A helical glutamate, lying beside the extended N-terminal stretch, marks this site on the HTH-type transcriptional repressor YtrA from Clostridium.

Target sequence: MFLRIDLESEEPIYLQIRNEVIKGIAKGEIVEGDELPSVRALAEEIGVNMHTVNKSYALLKEDGYVRMDRRKGAVISFSLDDSNRKFRRNMEKDMELMVAQCINRGISEEEAKKNIEELFKKFNS

Starting nanobody (VHH): QLQLVESGGGLVQAGGSMRLSCAASRNVDLKTMGWHRQAPGKQRELVAKIGRYVIIEADSVKGRFTISRDNTKNTVYLQMNSLKVEDTAVYYCAARLSPGAEPYWGQGTQVTVSS

The two are predicted to dock like this:
Amino acid sequence: MFLRIDLESEEPIYLQIRNEVIKGIAKGEIVEGDELPSVRALAEEIGVNMHTVNKSYALLKEDGYVRMDRRKGAVISFSLDDSNRKFRRNMEKDMELMVAQCINRGISEEEAKKNIEELFKKFNS
Amino acid sequence: QLQLVESGGGLVQAGGSMRLSCAASRNVDLKTMGWHRQAPGKQRELVAKIGRYVIIEADSVKGRFTISRDNTKNTVYLQMNSLKVEDTAVYYCAARLSPGAEPYWGQGTQVTVSS
Repeated sequence: MFLRIDLESEEPIYLQIRNEVIKGIAKGEIVEGDELPSVRALAEEIGVNMHTVNKSYALLKEDGYVRMDRRKGAVISFSLDDSNRKFRRNMEKDMELMVAQCINRGISEEEAKKNIEELFKKFNS
Repeated sequence: QLQLVESGGGLVQAGGSMRLSCAASRNVDLKTMGWHRQAPGKQRELVAKIGRYVIIEADSVKGRFTISRDNTKNTVYLQMNSLKVEDTAVYYCAARLSPGAEPYWGQGTQVTVSS
């Protein structure tokens, strides 16, 4: 499994790292118990400071995808109970704005639903 | 100490496909390897690189080129699809044996995309 990082993107590297891990979990390529690369090793490979990687791992811990182990570093370990309520509130707000953007841009409900279906199929492959 | 030998270049029509190979003279497992290219009159630019944990691809080739490696052969590949005339360049293989070291470079292989 590889993290795909785009150094030319406007998206901050720490968000790219976080999002690549979340997508890897959804695809089943990253599973519970897996150890993420050490902060130093990943920072060196991408060419960023360690603070950038630490920030990404801290977000993954806050989201309930990672725990920190003194010997193993960042380990995939699911603790989603507390974060699920916050996620659902944010999802509702984000979906409302997404639907409004679709309406204003002439993107039909049918097209939007089809796009969502394709994304779920992408992760089930 | 390390030698990198590119192969697979040549002439191809726009829209076509081509695969470049870069064989290393010794074990490069877990090392960062990649492809750069240089068109006439332009600076050498990163195309794609593959390390232990990370793949980085230039925006200009994203979705069209795929980097991969076969560690049993000490070889890195660049699969190039949907080739465009602007992809015409000399393609160089590069490898770093340690994070702070200067890269080793191959001699380059010419890729020419005709309209």

All structures and binding outcomes here are computed, not measured, and may be mistaken. Numbering is sequential, not an antibody scheme, and residues are the binder's unless assigned to the target.

That glutamate, target Glu45, hydrogen-bonds to the CDR2 backbone at Arg52, Tyr53 and Val54. Tyr53 and Ile55 also pair backbones with the target's N-terminal stretch. Each variant is made from, and compared with, the best design so far: the incumbent.

What happens with p.Tyr53Asn, p.Ile55Glu and p.Pro99Tyr?

Result: Predicted binding is greatly reduced. In the incumbent, Tyr53 rests against target Pro37 and Glu45, Ile55 against target Phe2, and CDR3's Pro99 against target Glu44. The variant has no reliable placement. A charge beside the phenylalanine is plausibly costly, but no edit is isolated.

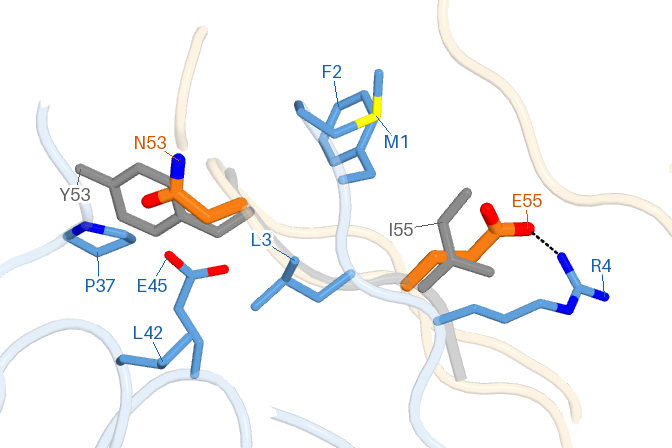
Edits p.Tyr53Asn and p.Ile55Glu near target Phe2, Pro37 and Glu45, with old side chains gray, new ones orange and target residues blue. The close-ups each come from a single predicted structure, whose polar contacts are dashed; the text counts only contacts that most of the models share.

How do p.Tyr53Leu, p.Ile55Met and p.Ile56Gln fare?

Result: The variant ranks far lower. Its position on the target is uncertain. Ile56 formerly met target Leu7, a greasy partner for a polar glutamine, and losing both beta-branched isoleucines may also loosen the strand.

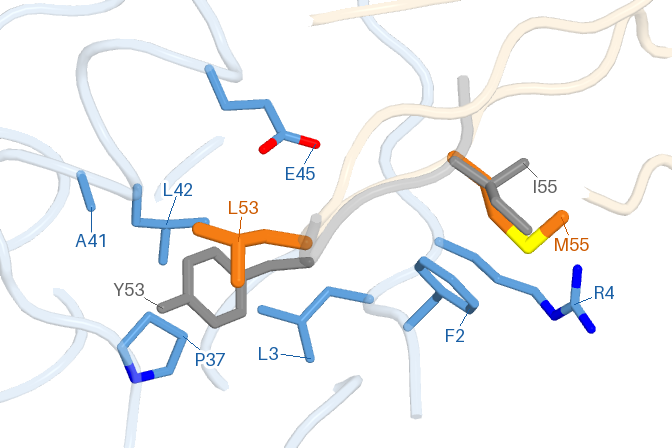
Edits p.Tyr53Leu and p.Ile55Met beside target Phe2, Pro37 and Glu45.

What does p.Val54Phe do alone?

Result: The modelled interaction gets much weaker. Val54 nestles among target Ile5, Glu45 and Ile46, whereas phenylalanine yields no dependable complex. The ring is probably too large for this space.

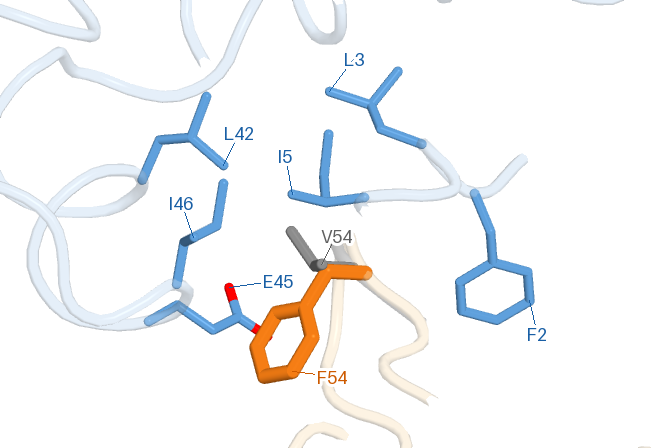
Edit p.Val54Phe among target Ile5, Glu45 and Ile46.

What follows from p.Tyr53Trp, p.Ile55Val and p.Ile56Trp?

Result: Predicted binding is reduced. Backbone pairing survives, Trp53 adds target Ala41, and Val55 adds target Arg4. However, Trp56 trades target Leu7 for Asp6, and framework Asp59 stops packing against target Glu8. The lost hydrophobic contact may outweigh the additions.

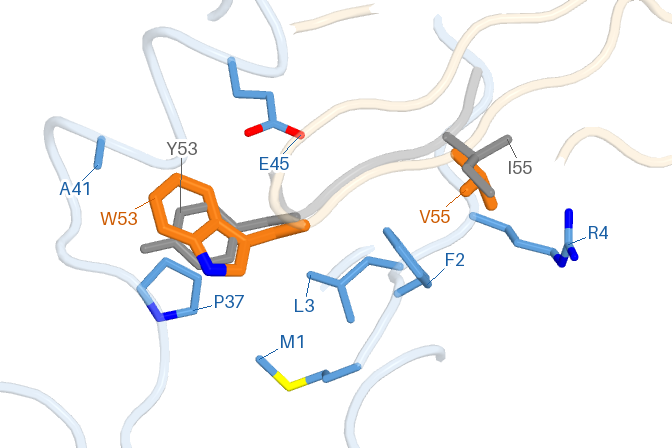
Edits p.Tyr53Trp and p.Ile55Val with target Phe2, Arg4, Pro37 and Ala41.

Where do p.Gly51Arg, p.Val54Ile and p.Ile56Thr leave the design?

Result: It ranks far below the incumbent. No trustworthy arrangement emerges. Gly51 only grazes target Phe2 and Glu45, so arginine may lack room. Isoleucine could crowd the valine's niche, and threonine offers target Leu7 less nonpolar surface.

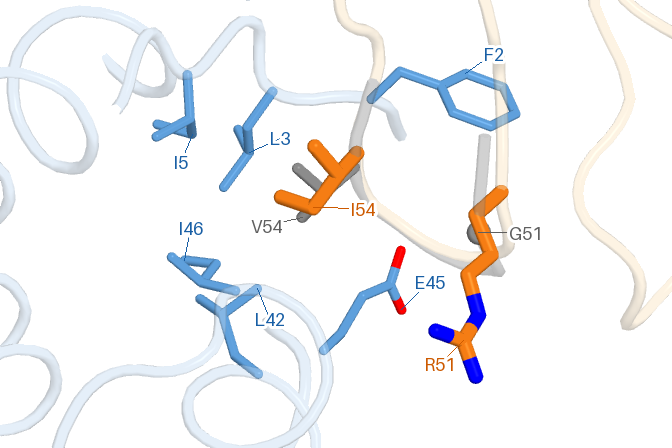
Edits p.Val54Ile and p.Gly51Arg near target Phe2, Ile5, Glu45 and Ile46.

What comes of p.Tyr53Arg with p.Ile55Leu?

Result: The modelled interaction gets weaker. Arg53 gains a hydrogen bond to the backbone of target Glu35 but gives up tyrosine's packing against target Glu45. Leu55 still meets target Phe2, while Val54 loses target Ile5. The new bond apparently cannot repay the lost packing.

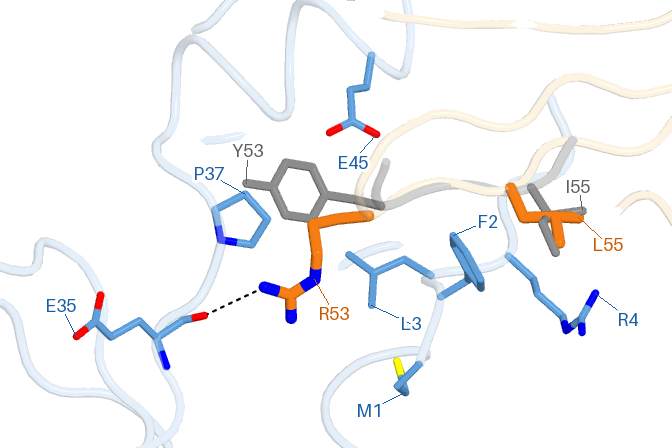
Edits p.Tyr53Arg and p.Ile55Leu with target Phe2, Glu35, Pro37 and Glu45.

How does the design respond to p.Tyr53Thr and p.Glu57Phe?

Result: It ranks lower. Thr53 keeps target Pro37 and exchanges packing against target Glu45 for another hydrogen bond to it. Phe57 merely brushes target Ile5 and Asp6, where Glu57 made a salt bridge with target Arg4. Losing that charge pair likely contributes.

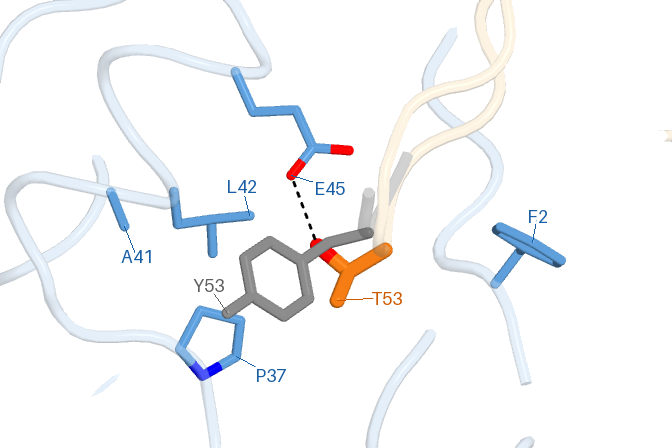
Edit p.Tyr53Thr beside target Pro37 and Glu45.

What is the effect of p.Gly100Pro?

Result: Predicted binding is improved, and this variant becomes the incumbent. Neither residue at this CDR3 position holds a lasting contact with the target, so contacts do not explain the gain. Proline may stiffen the loop in a useful shape.

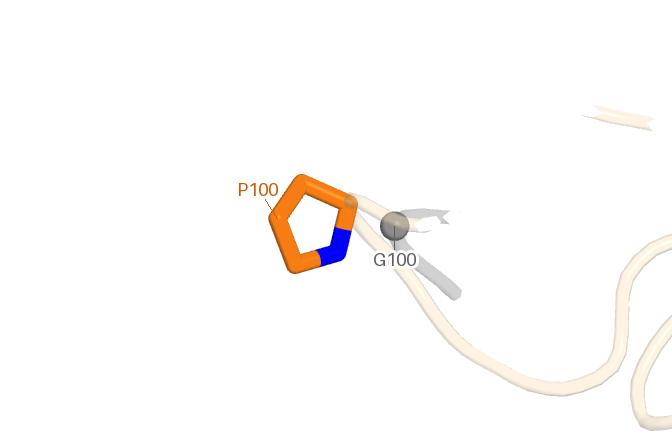
Edit p.Gly100Pro, with no target residue near enough to draw.

What happens with p.Gly51Leu, p.Arg52Gly and p.Pro99Val?

Result: The modelled interaction gets far weaker. The variant cannot be placed with confidence. Leucine adds bulk near target Phe2 and Glu45, glycine may slacken the backbone that bonds to that glutamate, and valine replaces the proline touching target Glu44. Any of these could contribute.

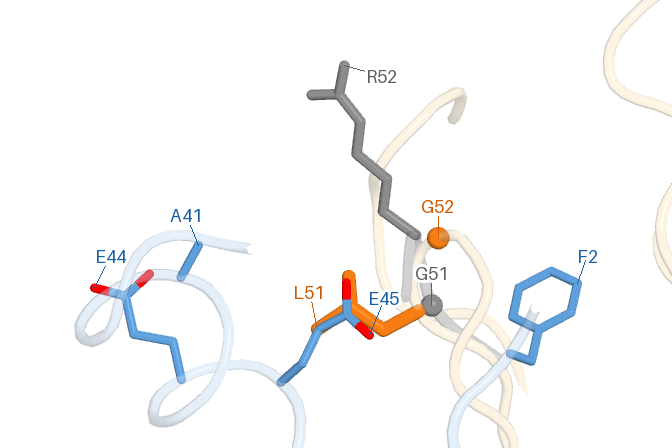
Edits p.Gly51Leu and p.Arg52Gly, laid onto the earlier design's pose, near target Phe2, Glu44 and Glu45.

How about p.Ile50Leu with p.Gly51Asp?

Result: Predicted binding is sharply reduced. Leu50 retains isoleucine's contact with target Phe2, but Asp51 presses against target Glu45, which glycine scarcely reached. Repulsion between the acids is a likely cause, although the edits are not separated.

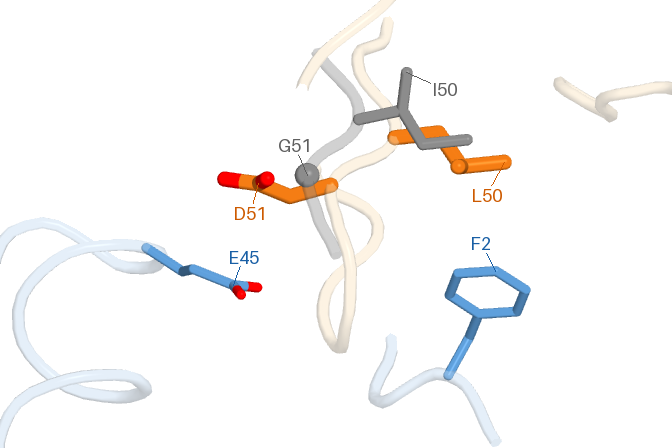
Edits p.Gly51Asp and p.Ile50Leu with target Phe2 and Glu45.

What do p.Tyr53Asp, p.Ile55Val and p.Ile56Leu do together?

Result: The variant ranks much lower. No convincing bound structure is found. In the incumbent, Ile55 lies against target Phe2 and Arg4, and Ile56 against target Ile5 and Leu7. Their replacements stay hydrophobic, so suspicion falls on Asp53, an acid replacing a ring beside target Glu45.

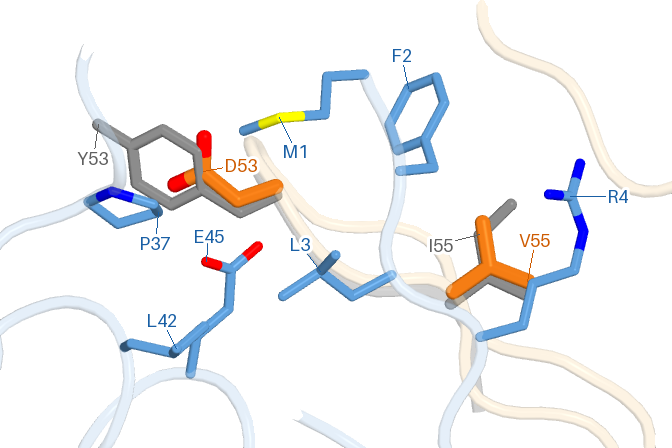
Edits p.Tyr53Asp and p.Ile55Val near target Phe2, Arg4, Pro37 and Glu45.

How does p.Tyr53Leu fare by itself?

Result: Predicted binding is reduced. Leucine preserves tyrosine's backbone bonds and its contacts with target Pro37 and Glu45, even adding target Ala41 and Leu42. The contacts leave the decline unexplained; perhaps tyrosine's flat ring fits this surface better.

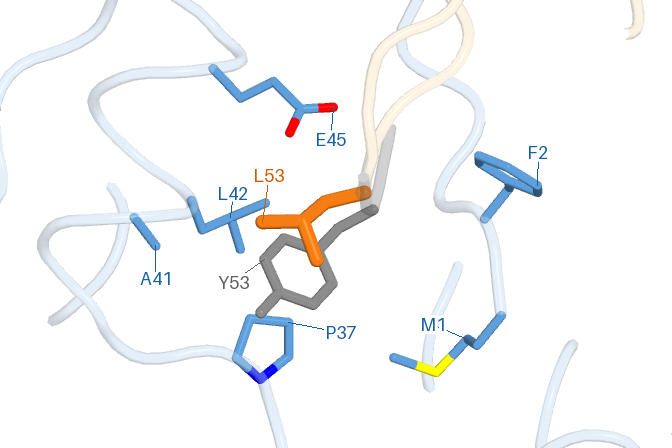
Edit p.Tyr53Leu against target Pro37, Ala41, Leu42 and Glu45.

What follows from p.Arg96Ser and p.Pro99Leu?

Result: The modelled interaction gets stronger, and both CDR3 edits enter the incumbent. Leu99 reaches target Glu45 as well as Glu44, and framework Lys62 gains packing against target Asp6. Position 96 has no stable target contact before or after. Leucine's reach may help, but so may an indirect effect of serine.

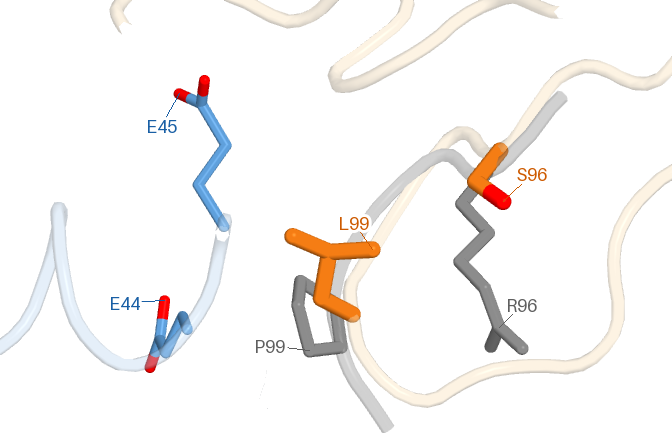
Edits p.Pro99Leu and p.Arg96Ser with target Glu44 and Glu45.

Where do p.Lys31Tyr, p.Arg52Ser and p.Leu99Pro lead?

Result: This variant ranks lower. Ser52 keeps the backbone bond to target Glu45, and CDR1 position 31 stays out of steady contact. Pro99 only skims target Glu44, surrendering leucine's packing, and Lys62 loses its packing against target Asp6. Removing positive charges facing an acidic site may also matter.

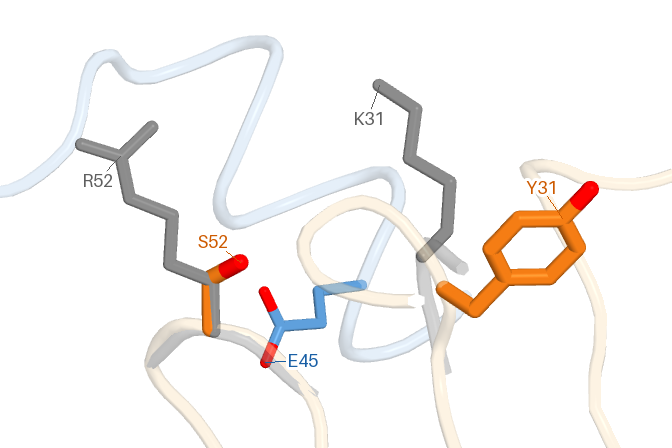
Edits p.Arg52Ser and p.Lys31Tyr with target Glu45.

What does p.Lys31Thr do on its own?

Result: The modelled interaction gets weaker. Neither side chain touches the target consistently, so contacts give no explanation. Lysine might supply long-range attraction in this particular design.

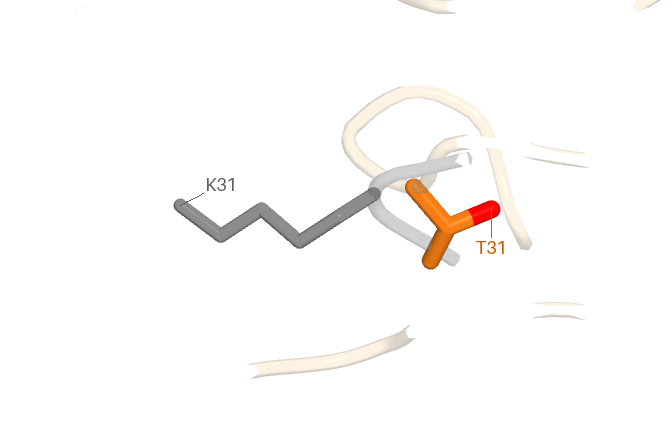
Edit p.Lys31Thr, with no target residue within drawing range.

What comes of p.Val28Pro, p.Lys31Thr and p.Leu99Pro?

Result: Predicted binding is improved, and the variant takes over as incumbent. Pro28, like valine, makes no steady contact, Thr31 now grazes target Glu44 and Glu45, and Pro99 trades leucine's packing for a faint touch on target Glu44. Elsewhere, Thr32 settles against target Glu45, Lys49 hydrogen-bonds to that residue's backbone, and Ser98 hydrogen-bonds to target Glu44. Since p.Lys31Thr alone ranks lower, the combination may work by repositioning the loops.

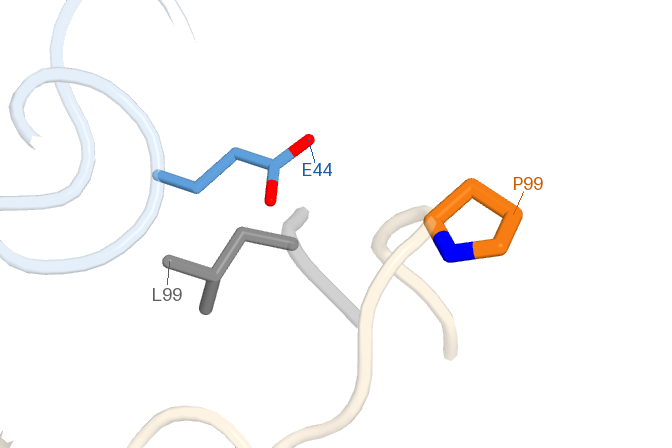
Edit p.Leu99Pro beside target Glu44, with the old binder laid onto the new pose.

This last variant is the overall best. It carries p.Val28Pro, p.Lys31Thr, p.Arg96Ser and p.Gly100Pro, with position 99 back at proline. It ranks far higher than the start, and its interface is confidently predicted.

Final sequence: QLQLVESGGGLVQAGGSMRLSCAASRNPDLTTMGWHRQAPGKQRELVAKIGRYVIIEADSVKGRFTISRDNTKNTVYLQMNSLKVEDTAVYYCAASLSPPAEPYWGQGTQVTVSS

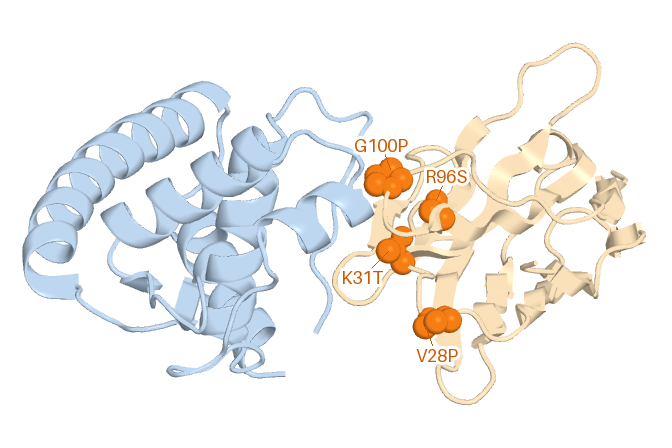
The whole final complex, target pale blue and binder pale orange, with side chains that differ from the start as orange spheres.

For this target, the predictions favor an intact CDR2 strand whose backbone bonds to target Leu3, Ile5 and Glu45. They favor isoleucines at 50 and 55 against target Phe2, tyrosine at 53 over target Pro37, compact valine at 54, and isoleucine at 56 against target Ile5, Leu7 and Ile46. Glu57 and Lys62 supply opposite charges for target Arg4 and Asp6.

The predicted gains come from CDR1 and CDR3, where prolines may shape the loops so that Thr32 meets target Glu45, and Ser98 and Pro100 meet target Glu44. The predictions argue against a bulky ring at 54 and against replacing Tyr53. Less firmly, because those edits come in combinations, they discourage replacing Gly51, putting acids beside target Glu45, and making 55 or 56 polar.